The target is a bacterial salicylate hydroxylase.

Target sequence: MVASTVRLFYELYDFYARYTEVLDDGPLECWPKFFTEQCMYQIIPRDNYDRGLRVAIMRCESRAMIEDRVTAVNETMMYEPRYLRHHTTDIRIEDSADRDVVARANFSVIETLPDELPRILMVGRYLDRLVRSDAFGWQFKEKLCVFDSVLVPNSIVFPV

Starting minibinder sequence: GKVKMKTITYEEVKEYAEENGYDLEDPEDVEQIVDDFIDEFAEELNEDPDIRGVPRSRINRQLPLPKPPEEGLKIILFAVRRN

Predicted structure:
């Protein structure tokens, strides 16, 4: 049904917008709430992904690990203030079933450091599985961020 | 909260790989190396009264990719005491 497909797309569009708003504008403490208790969050270089090598630069296997990453970012890892801006585009629903959706999207993150012009920090794709519950609405069960750059900072990477 | 962090330098990773016959170009070997250092870090956490009791399944890891090319694989591990 076209109307139900349009509504699903709008719900996902809104969900991604709220997700990136938390990452960009905070509070980052709200980021783990976008995930189910048992989940998988990974950031993997495009080269590794394309080769079938599943060595991720970051892997969280539960919401609890995501919460710990928030604490680490707040306590140890953001040495300079900066602005981030996520853009999520080209959201595609690849499979949908009752309360379980497979989606992908393109993303880019722009970073602005003090006294510098904005620069592209990261570009890539989200390969996501989302589930819906009455209690929480949509949440990521799986989120795989495949990024096109081989450059990764020597510190803890801010979530994407 | 308490955050404990450990960095295993590229030199340490390289030495470990050589001593144990791991190939850093083999992703299965890289994952095993990471698991081995996670096991070691878990033991260190259990000896620290400020953070003991954090299960192995809560240890986060990050694997920076090299840039410039002279820098190699390093492993960053961290854990957080909740509450």
């Amino acid at each position: 049904m076209v109307a139900s497909t349009v509504r699903l797309f709008y719900e996902l569009y809104d969900f991604y917008a709220r997700y990136t708003e938390v990452l960009d504008d905070g509070p980052l403490e709200c980021w783990p709430k976008f995930f189910t208790e048992q989940c998988m969050y990974q950031i993997i270089p495009r080269d590794n992904y394309d080769r079938g090598l599943r060595v991720a630069i970051m892997r969280c296997e539960s919401r609890a690990m995501i919460e710990d990453r928030v604490t680490a970012v707040n306590e140890t890892m953001m040495y300079e203030p900066r602005y981030l801006r996520h853009h999520t585009t080209d959201i595609r629903i690849e499979d949908s079933a009752d309360r379980d959706v497979v989606a992908r999207a393109n993303f880019s993150v722009i970073e602005t450091l003090p006294d510098e012009l904005p620069r592209i920090l990261m570009v890539g794709r989200y390969l996501d599985r989302l589930v819906r519950s009455d209690a929480f609405g949509w949440q990521f069960k799986e989120k795989l961020c495949v990024f096109d750059s081989v450059l990764v900072p020597n510190s803890i990477v801010f979530p994407v | 909260g308490k955050v404990k962090m450990k960095t295993i330098t590229y030199e340490e990773v390289k030495e470990y790989a050589e001593e144990n016959g791991y190939d850093l170009e083999d992703p299965e070997d890289v994952e095993q190396i990471v698991d081995d250092f996670i096991d070691e870090f878990a033991e260190e956490l259990n000896e620290d009264p400020d953070i003991r009791g954090v299960p192995r399944s809560r240890i986060n890891r990050q694997l920076p990719l090299p840039k410039p090319p002279e820098e190699g694989l390093k492993i960053i591990l961290f854990a957080v005491r909740r509450n």

All structures and outcomes here are computed, not measured, with each effect judged by how a structure prediction model scores the interface.

Q: Binder Arg61 lies near the like-charged target Arg59 and hydrogen-bonds through its backbone to target Arg69. Binder Lys67 grazes target Leu151, and Val80 rests on target Asp68 and Thr71. What does Arg61Ile/Lys67Met/Val80Arg do?

A: By the score, it is far inferior to the starting design, which remains the current lead. The model cannot place the variant reliably, so contacts offer no explanation.

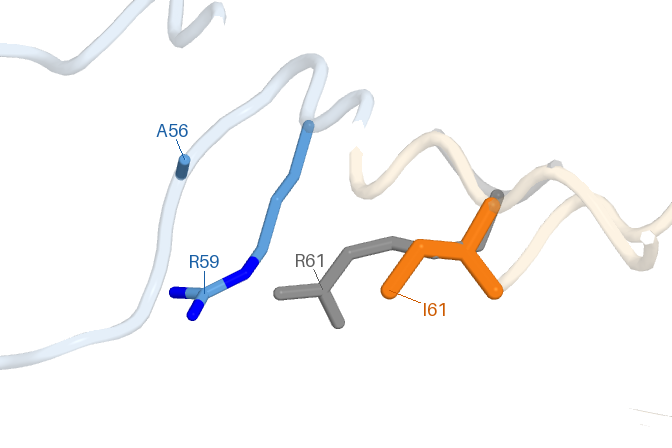
Arg61Ile, with the old side chain gray, the new one orange, and target Ala56 and Arg59 blue. Throughout, dashed lines are the polar contacts of just the one model drawn; the text goes by what most predictions agree on, which may be fewer bonds.

Q: How does Lys2Arg/Arg61Tyr/Gln62Asn fare? Lys2 has no steady partner, Arg61 faces target Arg59, and strand residue Gln62 bonds to the backbone of target Ser155 and Val157 while touching Ile156.

A: This variant is superior and becomes the current lead. Arg2 forms a salt bridge and backbone hydrogen bond with target Glu75, Tyr61 lies against target Arg59, and Asn62 bonds to target Arg69 and Ile156. Added attraction and relieved repulsion may outweigh a lost bridge between binder Glu31 and target Arg59.

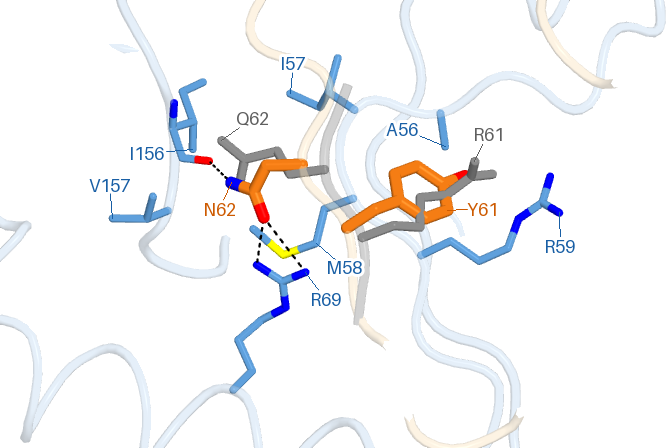
Gln62Asn and Arg61Tyr near target Arg59, Arg69 and Ile156.

Q: Binder Gly1 skims target Glu75, and strand residue Pro64 makes no lasting contact. What follows from Gly1Ser/Pro64Phe?

A: The score rates it superior, and both mutations join the current lead. Ser1 brushes target Glu75 and Thr76, while Phe64 settles against target Asn154 and Val157. The ring plausibly covers unused surface, though its contribution is not isolated.

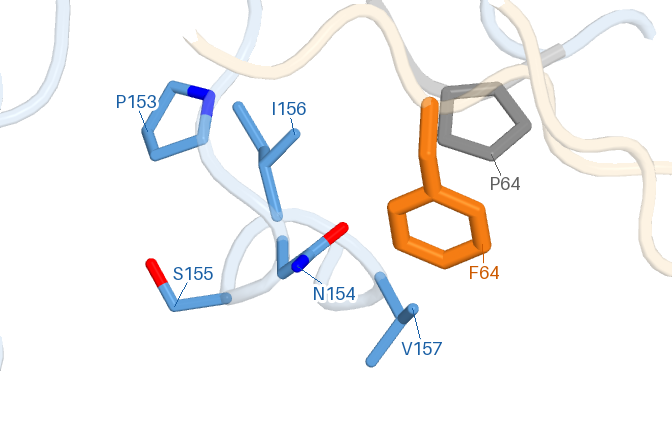
Pro64Phe beside target Pro153 through Val157.

Q: Binder loop residue Arg58 touches target Ala64 and pairs with target Asp68. Ile59 grazes target Met65, and Asn83 has no steady partner. What about Arg58Asn/Ile59Phe/Asn83Arg?

A: It scores as inferior. Asn58 and Phe59 make only glancing contacts, Arg83 finds no partner, and binder Asn60 stops resting against target Met65. Losing the salt bridge is a likely cost.

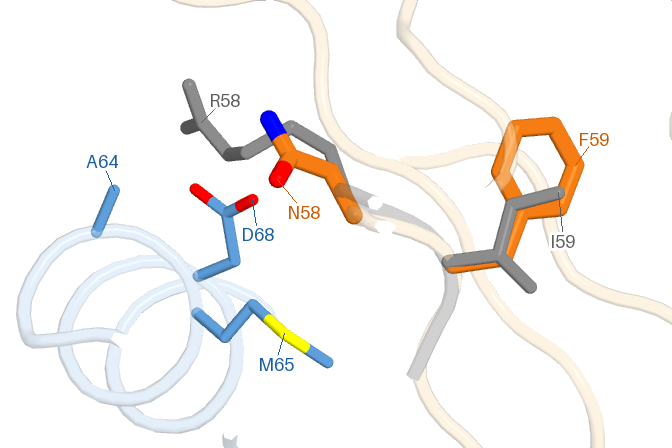
Arg58Asn and Ile59Phe with target Ala64, Met65 and Asp68.

Q: What happens with Asp35Glu/Ile59Val/Pro66Lys? Helix residue Asp35 lacks steady contact, Ile59 skims target Met65, and loop residue Pro66 brushes target Leu151, Val152 and Asn154.

A: Superior by the score, this becomes the current lead. Glu35 forms a salt bridge with target Arg59, and Lys66 hydrogen-bonds to target Asn154 and the Val152 backbone. Val59 stays peripheral, and binder Asn62 loses its bond to target Ile156. The longer polar side chains probably reach partners their predecessors cannot.

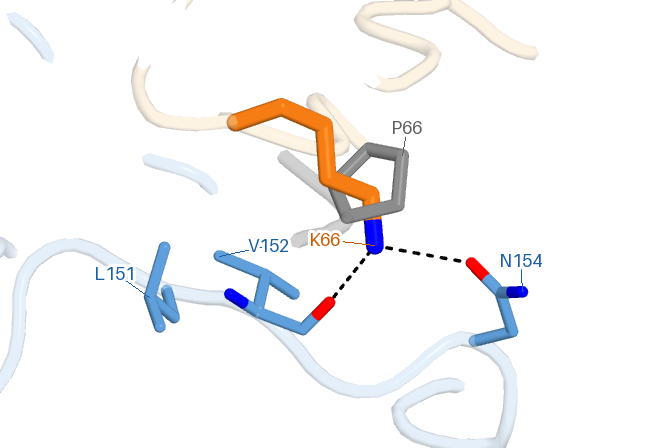
Pro66Lys near target Leu151, Val152 and Asn154.

Q: Binder Arg58 pairs with target Asp68, Asn62 bonds to target Arg69, and Leu63 meets target Ile57 through both backbone and side chain. How does Arg58Gly/Asn62Val/Leu63Phe compare?

A: It is far inferior to the current lead. Phe63 keeps the backbone bond and adds target Val55, but Gly58 and Val62 give up the salt bridge and hydrogen bond. Extra nonpolar contact apparently cannot replace those polar links.

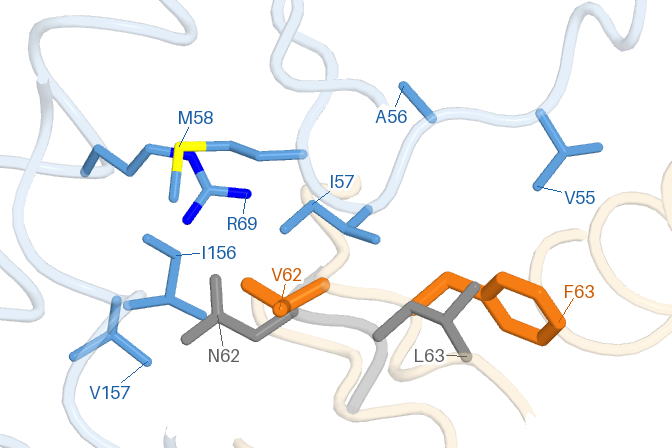
Leu63Phe and Asn62Val with target Val55, Ile57 and Arg69.

Q: Arg58Glu/Val59Asn/Leu65Phe changes the partner of target Asp68, a light contact with target Met65, and a loop leucine that touches target Ile57 and shares a backbone bond with target Val152. What results?

A: The variant is far inferior by the score and has no dependable placement. Glu58 might repel target Asp68, but no contacts are available to confirm this.

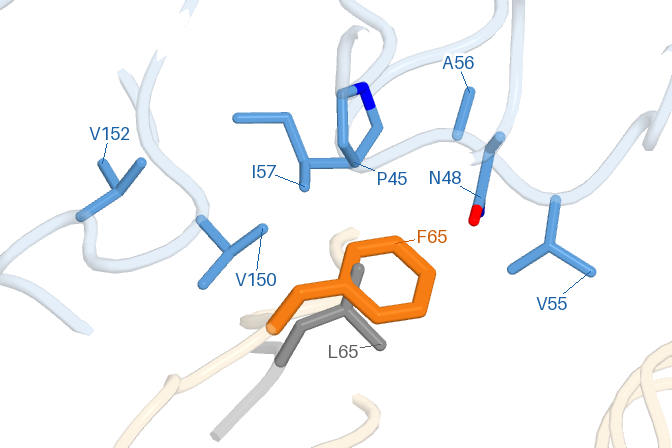
Leu65Phe among target Pro45, Ile57 and Val152.

Q: Binder helix residue Pro27 leans on target Leu53, Asn62 bonds to target Arg69, and Leu65 touches target Ile57. Where does Pro27His/Asn62Tyr/Leu65Lys land?

A: It comes out inferior. His27 bonds to target Asp47 and Asn48, and Tyr62 makes broad contact, including target Met58 and Met77. However, Lys65 loses target Ile57, and binder Glu31 loses the bridges it makes to target Arg54 and Arg59 in the current lead. These losses may outweigh the gains.

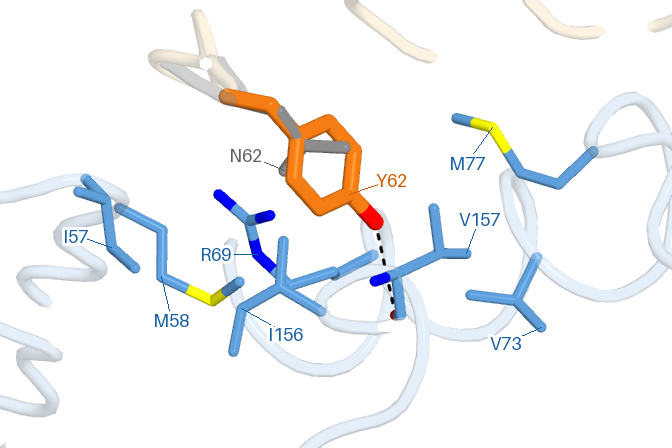
Asn62Tyr amid target Met58, Arg69, Met77 and Val157.

Q: Binder Ser57 and Val59 only graze target Met65, whereas Leu65 sits against target Ile57. What is the effect of Ser57Asp/Val59Phe/Leu65Glu?

A: The score marks it as far inferior. Asp57 and Phe59 remain peripheral, while Glu65 loses both target Ile57 and the backbone bond to target Val152. A charge probably suits this nonpolar spot poorly.

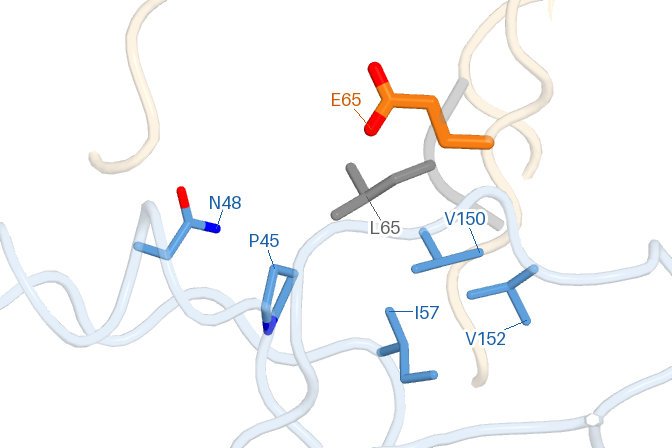
Leu65Glu near target Pro45, Ile57 and Val152.

Q: What about Val3Phe/Leu63Tyr? Both are strand positions, with Val3 against target Thr71, Ala72 and Thr76, and Leu63 against target Ile57.

A: This pair is far inferior. Phe3 still meets the target helix and Tyr63 adds a bond to target Asn48, but binder Arg2 loses target Glu75 and binder Met5 loses target Met77. The larger rings may displace the binder's first strand.

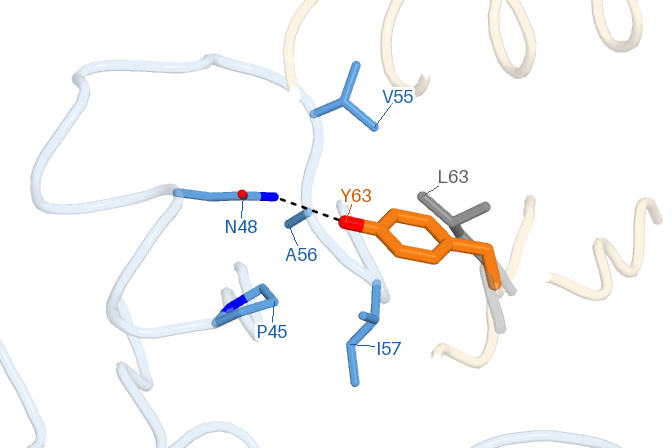
Leu63Tyr with target Asn48, Val55 and Ile57.

Q: Binder strand residues Val3, Phe78 and Val80 cover the target helix around Thr71 and Ala72, with Phe78 also touching target Arg69 and Met77. How does Val3Leu/Phe78Arg/Val80Met do?

A: It is inferior by a wide margin, and its position on the target is uncertain. Arg78 could repel target Arg69, although that is only a chemical inference.

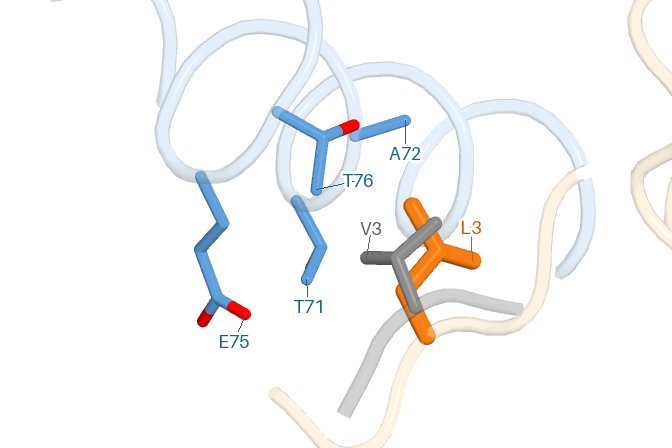
Val3Leu beside target Thr71, Ala72, Glu75 and Thr76.

Q: Binder Arg58 bridges to target Asp68, and Lys66 bonds to target Val152 and Asn154. What comes of Arg58Lys/Lys66Gln?

A: By the score, the variant is inferior. Lys58 makes no salt bridge, and Gln66 keeps only the bond to target Val152. Binder Glu31 also loses its bridges. Position 58 may need arginine's reach and shape as well as its charge.

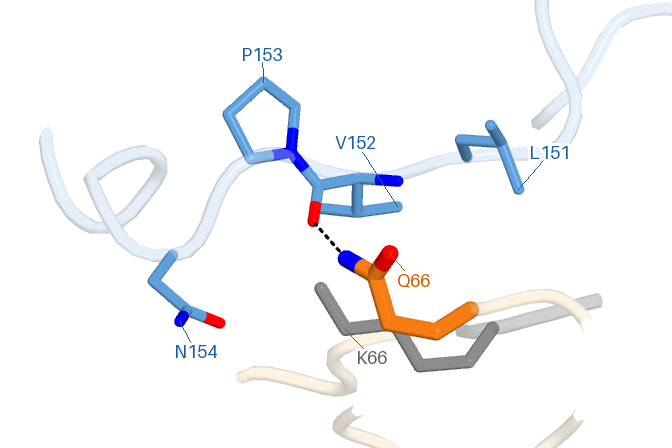
Lys66Gln alongside target Leu151 through Asn154.

Q: Binder Arg2 pairs with target Glu75, Pro27 rests on target Leu53, and Ser57 brushes target Met65. How is Arg2Lys/Pro27Val/Ser57Ile rated?

A: It is far inferior, and the model finds no trustworthy arrangement to explain why. The starting design accommodates Lys2, which casts some suspicion on the other mutations.

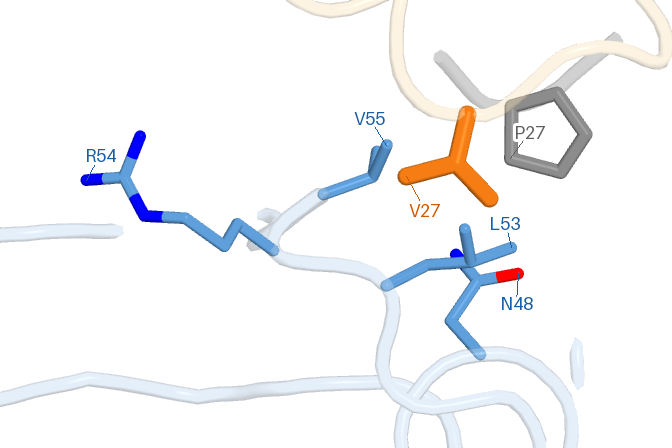
Pro27Val near target Asn48, Leu53, Arg54 and Val55.

Q: What does Leu63Ala/Phe64Tyr do, given that Leu63 lies against target Ile57 and Phe64 against target Asn154 and Ile156?

A: The result is inferior to the current lead. Ala63 keeps only its backbone bond, while Tyr64 gains a bond to the backbone of target Ile156. Binder Leu65 also loses target Ile57, so reduced nonpolar contact there is a plausible cause.

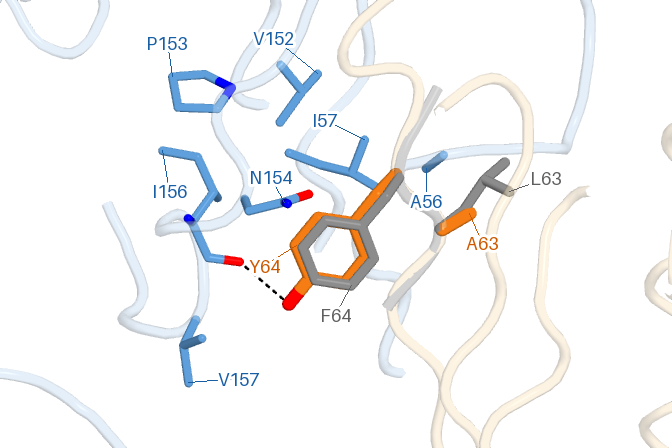
Phe64Tyr and Leu63Ala with target Ile57, Asn154 and Ile156.

Q: Binder Tyr61 covers target Ala56, Ile57 and Arg59, Leu65 touches target Ile57, and Val80 meets target Asp68 and Thr71. How does Tyr61Leu/Leu65Trp/Val80Tyr turn out?

A: It proves far inferior by the score. Without a reliable modelled complex, crowding by the larger rings and loss of the tyrosine's contacts remain guesses.

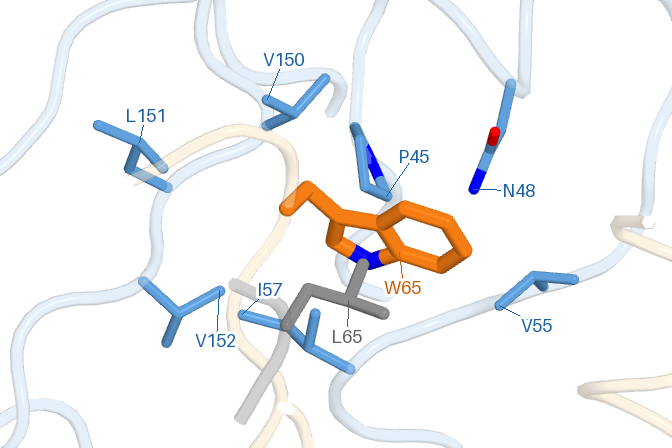
Leu65Trp among target Pro45, Ile57 and Val152.

Q: Binder Pro27 touches target Leu53, helix residue Glu31 bridges target Arg54 and Arg59, and Val80 meets target Asp68 and Thr71. What happens with Pro27Phe/Glu31Asp/Val80Arg?

A: The score finds it inferior. Phe27 adds contact with target Asn48, but Asp31 bridges only to target Arg59, and Arg80 loses target Thr71. Aspartate may be too short to serve both arginines.

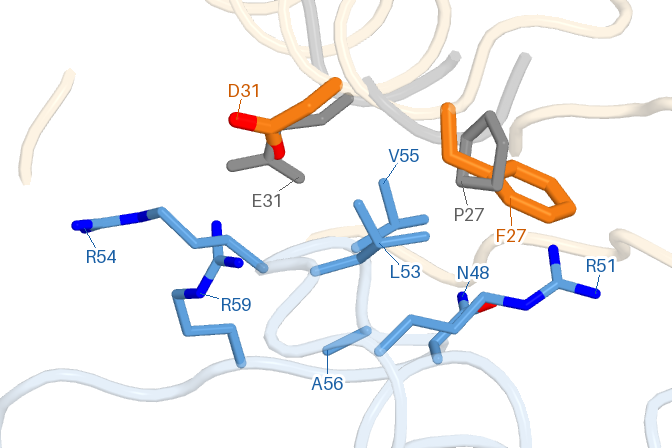
Glu31Asp and Pro27Phe near target Asn48, Leu53, Arg54 and Arg59.

The best design overall carries Gly1Ser/Lys2Arg/Asp35Glu/Ile59Val/Arg61Tyr/Gln62Asn/Pro64Phe/Pro66Lys. It is far superior to the start by the score, and its interface is confidently predicted.

Final sequence: SRVKMKTITYEEVKEYAEENGYDLEDPEDVEQIVEDFIDEFAEELNEDPDIRGVPRSRVNYNLFLKKPPEEGLKIILFAVRRN

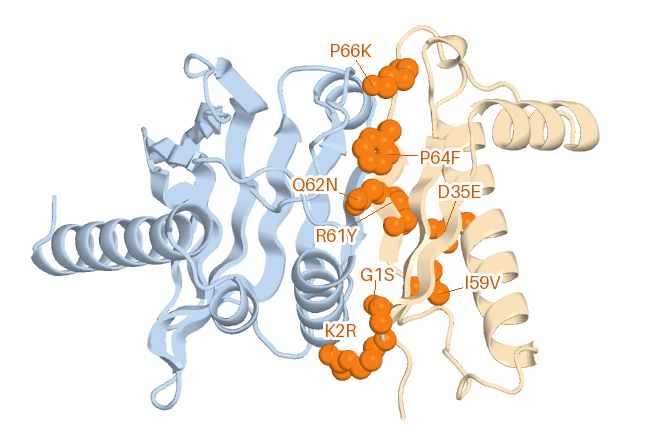
The final complex, with the target pale blue, the binder pale orange, and side chains that differ from the start as orange spheres.

For this target, the predictions favor a binder strand and adjoining loop that make backbone bonds to target Ile57 and Val152. Along that stretch they prefer aromatic rings at 61 and 64, leucines at 63 and 65, and hydrogen-bonding side chains at 62 and 66. Nonpolar binder residues Val3, Met5, Phe78 and Val80 cover the target surface between Asp68 and Met77. Complementary charges complete the interface: binder Arg2 and Arg58 meet target Glu75 and Asp68, binder Glu31 meets target Arg54, and both binder Glu31 and Glu35 meet target Arg59.

The predictions disfavor variants that replace Arg58, shorten Glu31, resize Leu63, enlarge Val3 or Val80, put a charge at 65 or 78, or put a ring at 65. Because every variant combines mutations, these preferences are inferences, but new contacts repeatedly fail to compensate for lost salt bridges and lost nonpolar fit.